The starting design is a 124-residue nanobody, modelled against a DUF1064 domain-containing protein from Alphaproteobacteria.

Target: MTQQRMSAAEYRAGKSKIEKPRKFRNEPIVVDGRRYASKREAAYCEELIQLEKAGRIGGLELQKRFPLLGPTGEVICVYVADAAFFDHEQGRLRVIDVKGAPETEAFKLKRKMMRVLKGIEVEVVR

Starting nanobody: QVKLEESGGGLVQAGGSLRLSCAASERTSSYYSMAWFRQAPGAEREFVAVISSIIEYTYYADSVKGRFTISRDNAKVTVYLQMNNLKREDTAVYFCAVGRYSSPSREPEEYNYWGQGTQVTVSS

Predicted structure:
Amino acid sequence: MTQQRMSAAEYRAGKSKIEKPRKFRNEPIVVDGRRYASKREAAYCEELIQLEKAGRIGGLELQKRFPLLGPTGEVICVYVADAAFFDHEQGRLRVIDVKGAPETEAFKLKRKMMRVLKGIEVEVVR
Amino acid sequence: QVKLEESGGGLVQAGGSLRLSCAASERTSSYYSMAWFRQAPGAEREFVAVISSIIEYTYYADSVKGRFTISRDNAKVTVYLQMNNLKREDTAVYFCAVGRYSSPSREPEEYNYWGQGTQVTVSS
Repeated sequence: MTQQRMSAAEYRAGKSKIEKPRKFRNEPIVVDGRRYASKREAAYCEELIQLEKAGRIGGLELQKRFPLLGPTGEVICVYVADAAFFDHEQGRLRVIDVKGAPETEAFKLKRKMMRVLKGIEVEVVR
Repeated sequence: QVKLEESGGGLVQAGGSLRLSCAASERTSSYYSMAWFRQAPGAEREFVAVISSIIEYTYYADSVKGRFTISRDNAKVTVYLQMNNLKREDTAVYFCAVGRYSSPSREPEEYNYWGQGTQVTVSS
């Protein structure tokens, strides 16, 4: 198992085996058996885990897949959020994408599709 | 246009139970948020509970937590509210609401379709 495997975060960011070198360095990290594409993502998501334990949020899912469907139910593409949860203080669903680099065109399109097709505003955290 | 049919309301003694049902007139896999709200005479419509298929989560108003359970039938667009240990303060018209392409929320503005309401009256 070699460089052909990618994390969900690398796939979500539009990364592939043929992607050009990044301008920014992202250093993968593992925390308590959870793999993250960067220290920034890890810090944010590990805090969310603590907030759920404290009862401030609920239903936390990391690397949450959102199939984006066409009118006949075919899968057009899949958006993978870094986290999704219900915020008890705000009383609403929040969907989070942690970005350390500029947004790709693919991400911009998927974010728009999330808004149009699912009524979900993806929050980008930097 | 989606029509919602509520049932299961009625008169019950304090400490009793009721189960409310709400069925939608058309099926769609796009109903992500299903909720119950209630309104006592002269009061604002208040949130009771919400169920989400997005993150498989339920959330309750503090006043009903531990006594009420929201659920749904995945094969139908039907939402239920099991109400146990009813109190006089629970007396209200109960409305179901569904959100097409809507995130789960406590805010009534987030829901696209509303039922006509079913009366729940809790006597002493």

Residues are numbered sequentially along each chain, not by an antibody scheme. All structures and binding outcomes here are computed; none has been measured.

The nanobody's CDR2 loop lies on the target's strands, with Ile54, Ile55, Tyr57 and Tyr59 covering a patch formed by target Phe66, Phe86, His88 and Leu93. In CDR3, Pro104 and Arg106 pair through their backbones with target Leu93 and Gly91, while Tyr101 rests on a target helix at Leu117 and Lys118.

## Round 1: Positions 54 and 104

The first mutations are I54V and P104A. Ile54 packs against target Phe66 and Leu93, and Pro104 against Phe86 and Leu93. The pair is predicted to boost binding and is carried forward. Val54 keeps the same contacts, including a backbone hydrogen bond to target Lys64. Ala104 stops packing on Leu93 but retains its backbone bond there. Smaller side chains may let the loops settle more comfortably, though the contacts show no clear gain.

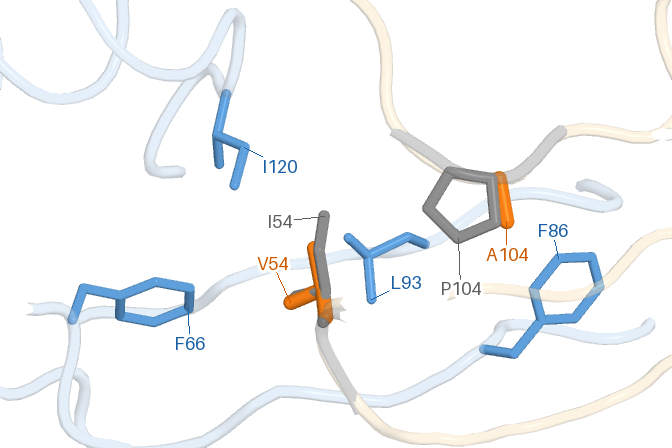
I54V and P104A beside target Phe66, Phe86 and Leu93, with old side chains gray, new ones orange and target residues blue. The close-ups each come from a single predicted structure, whose polar contacts are dashed; only those that persist from model to model count as bonds in the text.

## Round 2: Positions 54, 103 and 104

V54R, S103L and A104P alter three residues near target Leu93: Val54 packs on it, Ser103 grazes it and Ala104 bonds to its backbone. Predicted binding diminishes sharply, and no reliable pose emerges. A long, charged arginine on a nonpolar patch is a plausible cause, but it is not tested alone.

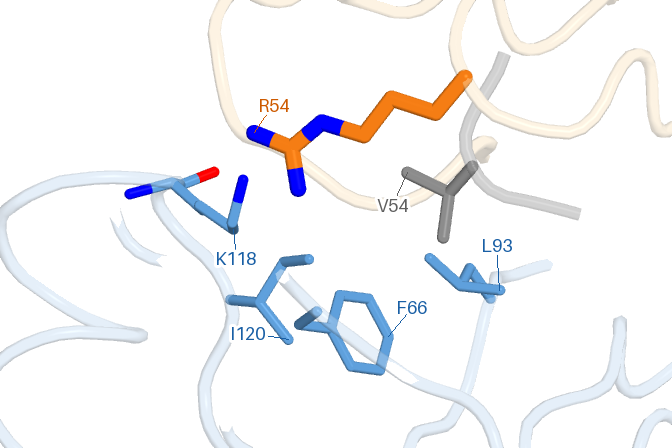
V54R overlaid on the earlier pose, near target Phe66, Leu93 and Ile120.

## Round 3: Positions 52 and 103

S52D and S103R put charges in place of Ser52, which has no stable target contact, and the marginally engaged Ser103. Predicted binding is essentially unchanged. Asp52 only brushes target Leu93 and Arg103 finds no steady partner, so neither charge seems to contribute, although Ile55 now reaches target Glu61.

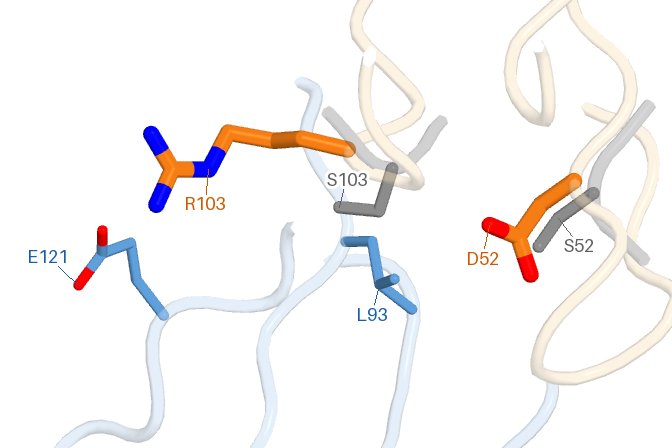
S52D and S103R with target Leu93 and Glu121.

## Round 4: Three phenylalanines

Y31F, Y59F and S103F come together. Tyr31, in CDR1, packs on and hydrogen-bonds to target Lys118, Tyr59 lies on Phe86 and His88, and Ser103 skims Leu93 and Gly119. The set is predicted to diminish binding greatly. Phe31 loses Lys118, Phe59 keeps its packing, and Phe103 makes only glancing contact. The missing hydroxyls or the bulk at 103 could be responsible.

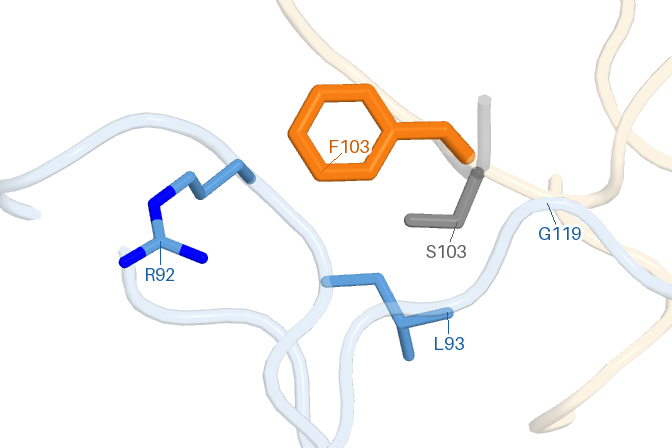
S103F beside target Arg92, Leu93 and Gly119.

## Round 5: Positions 31 and 107

Y31Q replaces the tyrosine that engages target Lys118, and E107S a glutamate with no lasting target contact. Together they are predicted to boost binding, giving a new best design so far. Gln31 retains the hydrogen bond without the packing, and Ser107 stays clear of the target. Binder Ser102 gains a backbone bond to Lys118, which may account for the improvement.

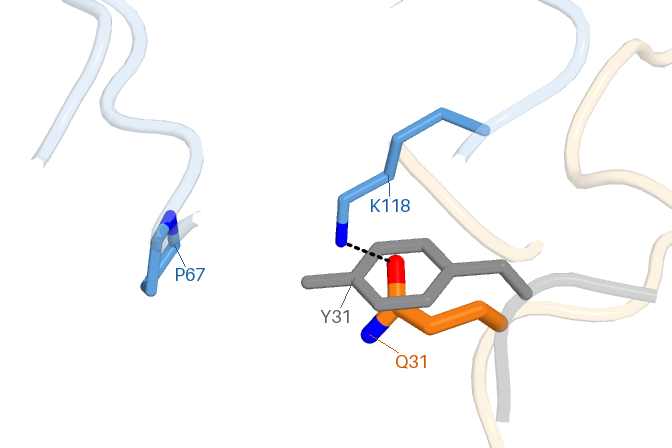
Y31Q near target Pro67 and Lys118.

## Round 6: Positions 102 and 106

Next come S102T and R106H. Besides its new bond, Ser102 packs on target Ile120. Arg106 sits on target Gly91 and hydrogen-bonds to the backbone of His88 and Glu89. This variant is predicted to diminish binding. His106 holds only Gly91, Thr102 loses its bond and packing, and the Gln31–Lys118 and Tyr101–Leu117 contacts with the target disappear. The loop may have loosened at both ends.

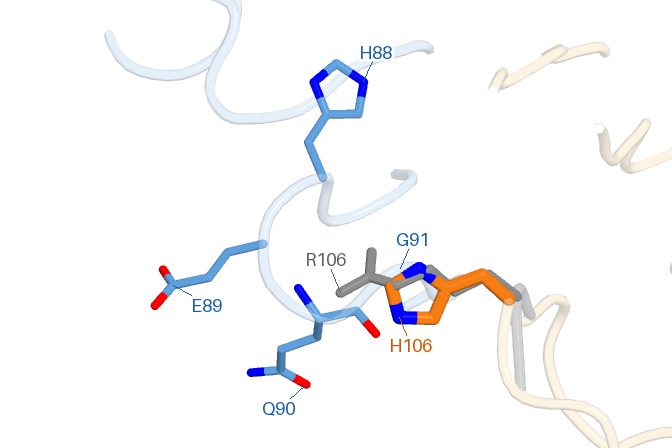
R106H beside target His88, Glu89 and Gly91.

## Round 7: Positions 102, 105 and 106

S102E and R106I revisit those two residues, joined by S105T at a serine that hydrogen-bonds to the backbone of target Gly91. The trio is predicted to boost binding, and all three are kept.

Glu102 preserves the backbone bond to target Lys118 and adds packing and a salt bridge. Thr105 adds packing on target Arg92, and Ile106 holds Gly91 without arginine's extra bonds. Gln31 again loses Lys118 and Tyr101 loses Leu117, so those contacts appear dispensable. Branched side chains like threonine and isoleucine favor an extended backbone, which may suit pairing with a strand.

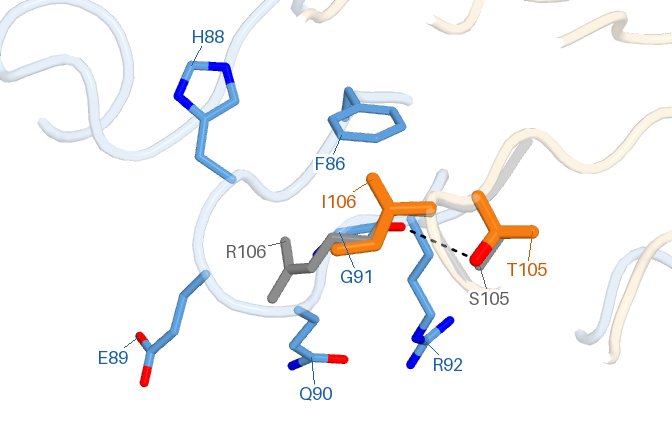
R106I and S105T among target Phe86, His88, Gly91 and Arg92.

## Round 8: Positions 56 and 101

E56D shortens a side chain with no steady target contact, and Y101P removes a ring resting on target Lys118 and Gly119. Predicted binding holds level, and neither is adopted. Asp56 gains a backbone hydrogen bond to target Glu61, while Pro101 still packs on Lys118, suggesting that the ring is not essential.

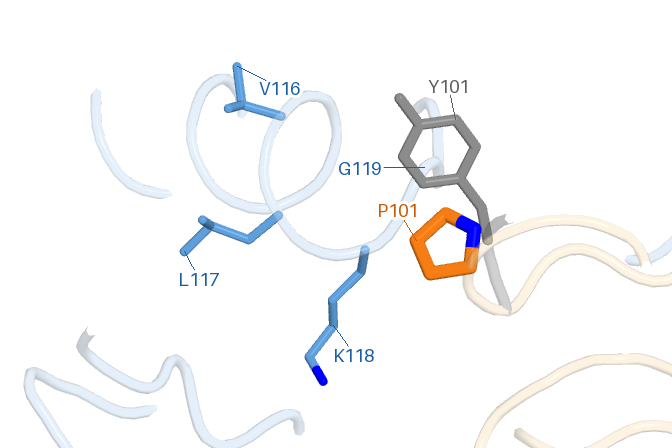
Y101P beside target Leu117, Lys118 and Gly119.

## Round 9: Positions 53, 102 and 103

S53G, E102S and S103R change a noncontacting serine, the glutamate bridging to target Lys118, and its lightly engaged neighbor. The combination is predicted to diminish binding. Gly53 makes no contact, Ser102 keeps the backbone bond but loses the salt bridge, and Arg103 bonds to the backbone of target Gly119. A more positive loop may be unwelcome beside a lysine.

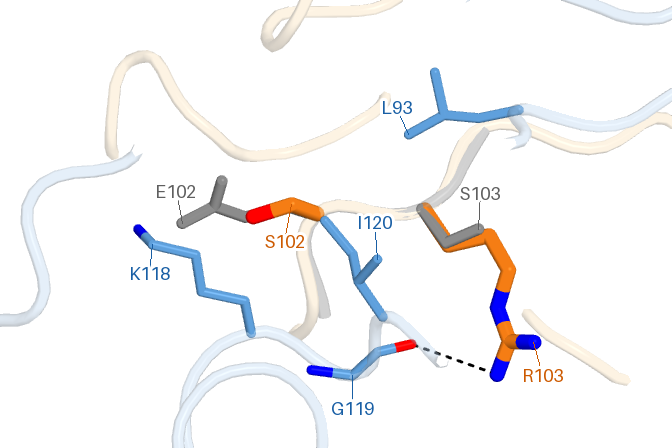
E102S and S103R near target Leu93, Lys118 and Gly119.

## Round 10: Positions 33, 101 and 102

S33A, at a residue without target contacts, accompanies Y101P and E102S, at two that rest on target Lys118. There is little change in predicted binding. Ala33 stays out of contact, but CDR3 shifts: Pro101 and Ser102 engage the target from Gly119 to Glu121, and binder Arg100 forms a salt bridge with Glu121. These contacts may offset those lost.

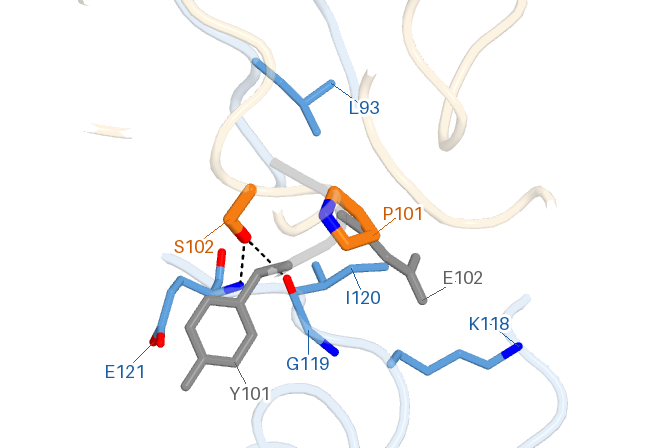
Y101P and E102S with the old binder overlaid on the new pose, near target Lys118, Gly119 and Glu121.

## Round 11: Positions 52 and 106

S52D returns at the noncontacting serine, with I106R at the isoleucine on target Gly91. Binding is predicted to diminish. Asp52 grazes target Leu93 and Arg106 recovers its bonds to His88 and Glu89, but Glu102 loses its backbone bond and packing on Lys118. Since S52D was tolerated in round 3, arginine is the likelier cause, perhaps by drawing the loop away from the helix.

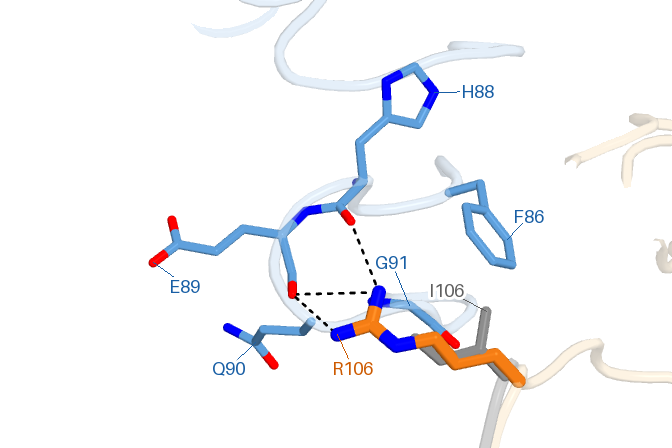
I106R beside target His88, Glu89 and Gly91.

## Round 12: Positions 102 and 105

E102S and T105S restore serines where the best design so far grips target Lys118 and Arg92. Predicted binding is about the same, although Ser102 hardly reaches Lys118 and Ser105 keeps only its bond to target Gly91. This variant differs from the round 5 design by R106I alone, which points to isoleucine as the main source of the gain in round 7.

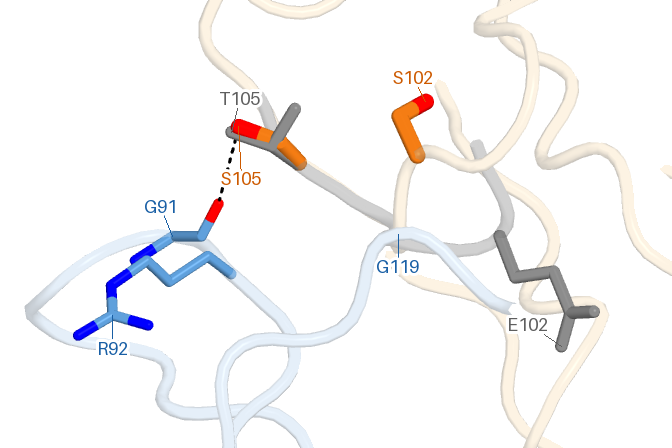
E102S and T105S with the old binder overlaid on the new pose, near target Gly91, Arg92 and Gly119.

## Round 13: Positions 101 and 106

Y101P and I106R replace the tyrosine on target Lys118 and Gly119 and the isoleucine on Gly91. The pair is predicted to diminish binding severely. Arg106 regains its extra bonds, but Pro101 only skims Lys118 and Glu102 again loses its backbone bond. Proline was tolerated alongside Ile106, so the loop may be unable to absorb both changes.

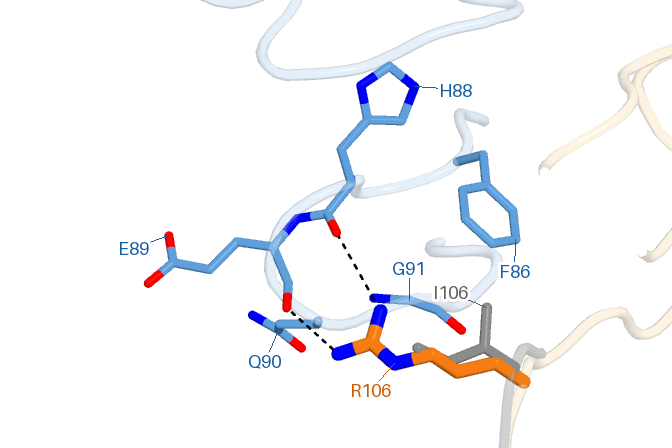
I106R with target Phe86, His88, Glu89 and Gly91.

## Round 14: Positions 102, 104 and 105

E102M, A104S and T105P alter residues that hydrogen-bond to target Lys118, Leu93 and Gly91, respectively. Predicted binding diminishes steeply. All three bonds vanish, along with Ile106's bond to Gly91 and Val50's packing on target Phe86. Pro105 packs on target Phe86 and Arg92, but proline has no backbone NH and restricts the chain's shape, so it may break the strand pairing.

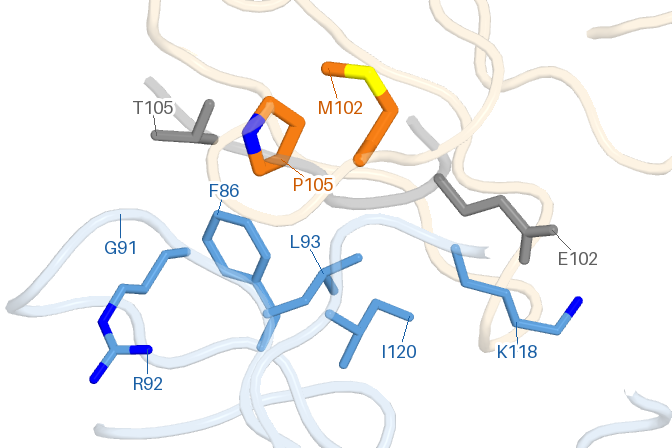
T105P and E102M near target Phe86, Arg92, Leu93 and Lys118.

## Round 15: Positions 59 and 101

Y59L and Y101W replace two tyrosines, one on target Phe86 and His88, the other on Lys118 and Gly119. The model predicts greatly diminished binding. Leu59 loses His88, while Trp101 reaches no new partner, and a new backbone bond from Glu56 to target Glu61 does not compensate. Position 59 may need a flat ring, though tryptophan's bulk could also matter.

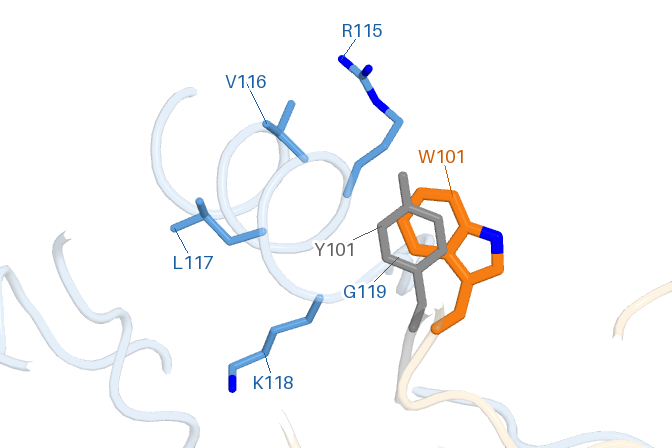
Y101W beside target Leu117, Lys118 and Gly119.

## Round 16: Positions 57 and 106

Y57W is paired with I106T, at the residue on target Gly91. Tyr57 packs on target Gly58, Gly59, Phe86 and His88, and hydrogen-bonds to that histidine. The mutations are predicted to diminish binding drastically, leaving no dependable pose. Tryptophan may be too wide for this site and lacks the hydroxyl, but the more polar Thr106 may share responsibility.

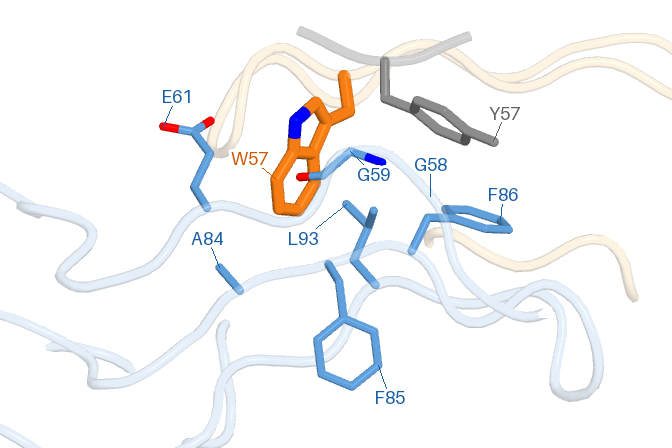
Y57W with target Gly58, Gly59, Phe86 and Leu93.

## Round 17: Positions 57 and 103

Y57L replaces the same closely packed tyrosine, and S103F the serine skimming target Leu93, Lys118 and Gly119. Predicted binding diminishes heavily, and the model cannot place the nanobody with confidence. Leucine offers neither a flat face nor a hydroxyl. However, Phe103 also featured in round 4's large drop, so either mutation could be at fault.

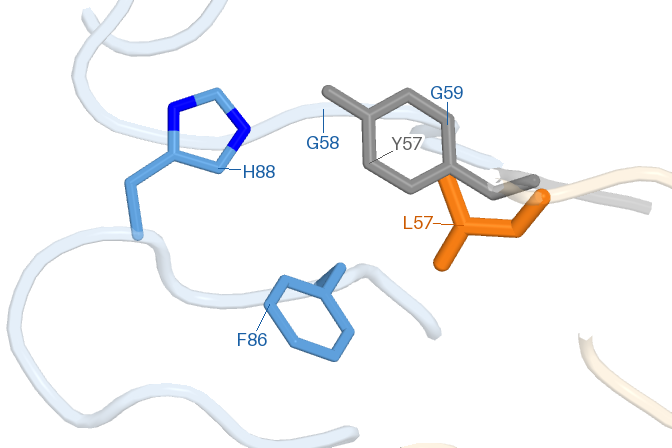
Y57L overlaid on the earlier pose, near target Gly58, Gly59, Phe86 and His88.

## Round 18: Positions 54, 102 and 103

V54I, E102S and S103R change the valine on target Phe66 and Leu93, the glutamate on Lys118, and the adjacent serine. They are predicted to diminish binding. Ile54 matches valine's contacts, Ser102 barely engages, and Arg103 bonds to the backbone of target Gly119. As in round 9, the Ser102–Arg103 pairing is suspect, though each is tolerated in other settings.

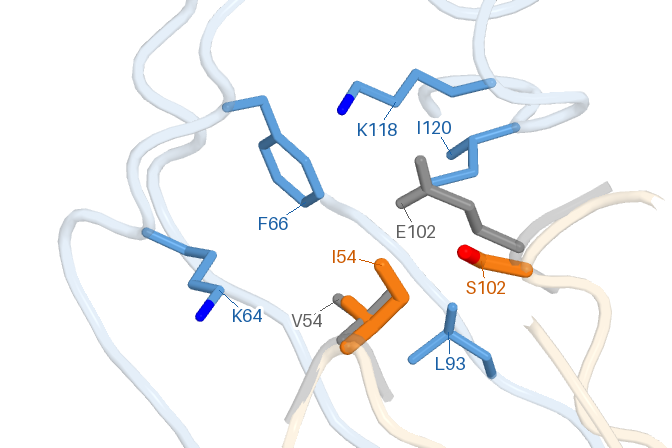
V54I and E102S near target Lys64, Phe66, Leu93 and Lys118.

## What the target asks of a binder

The best design overall comes from round 7 and carries Y31Q, I54V, S102E, P104A, S105T, R106I and E107S. It has a confidently modelled interface and is predicted to bind far better than the start.

Final nanobody: QVKLEESGGGLVQAGGSLRLSCAASERTSSQYSMAWFRQAPGAEREFVAVISSVIEYTYYADSVKGRFTISRDNAKVTVYLQMNNLKREDTAVYFCAVGRYESATISPEEYNYWGQGTQVTVSS

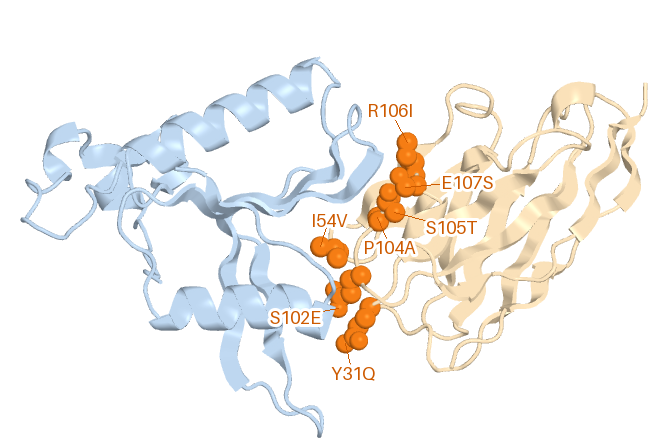
The final complex, with the target pale blue, the binder pale orange and side chains that differ from the start as orange spheres.

The predictions favor a CDR2 that covers the target's Phe66, Phe86 and Leu93 with aliphatic side chains, namely Val50, Val54 and Ile55, and meets Phe86 and His88 with Tyr57 and Tyr59. Every variant replacing either tyrosine fares far worse, though always with other mutations present.

In CDR3, they favor backbone pairing with target Leu93 and Gly91, with a small alanine at 104, threonine or serine at 105, and isoleucine at 106, the best-supported single choice. The helix side is more forgiving: Tyr101 and Glu102 suit target Lys118, but proline and serine can stand in while Ile106 remains.

The predictions argue against arginine at 54 or 106, proline at 105, large hydrophobic residues at 103, and Arg103 next to Ser102. Throughout, a loop that keeps its backbone seated on the target appears to matter more than extra side-chain hydrogen bonds.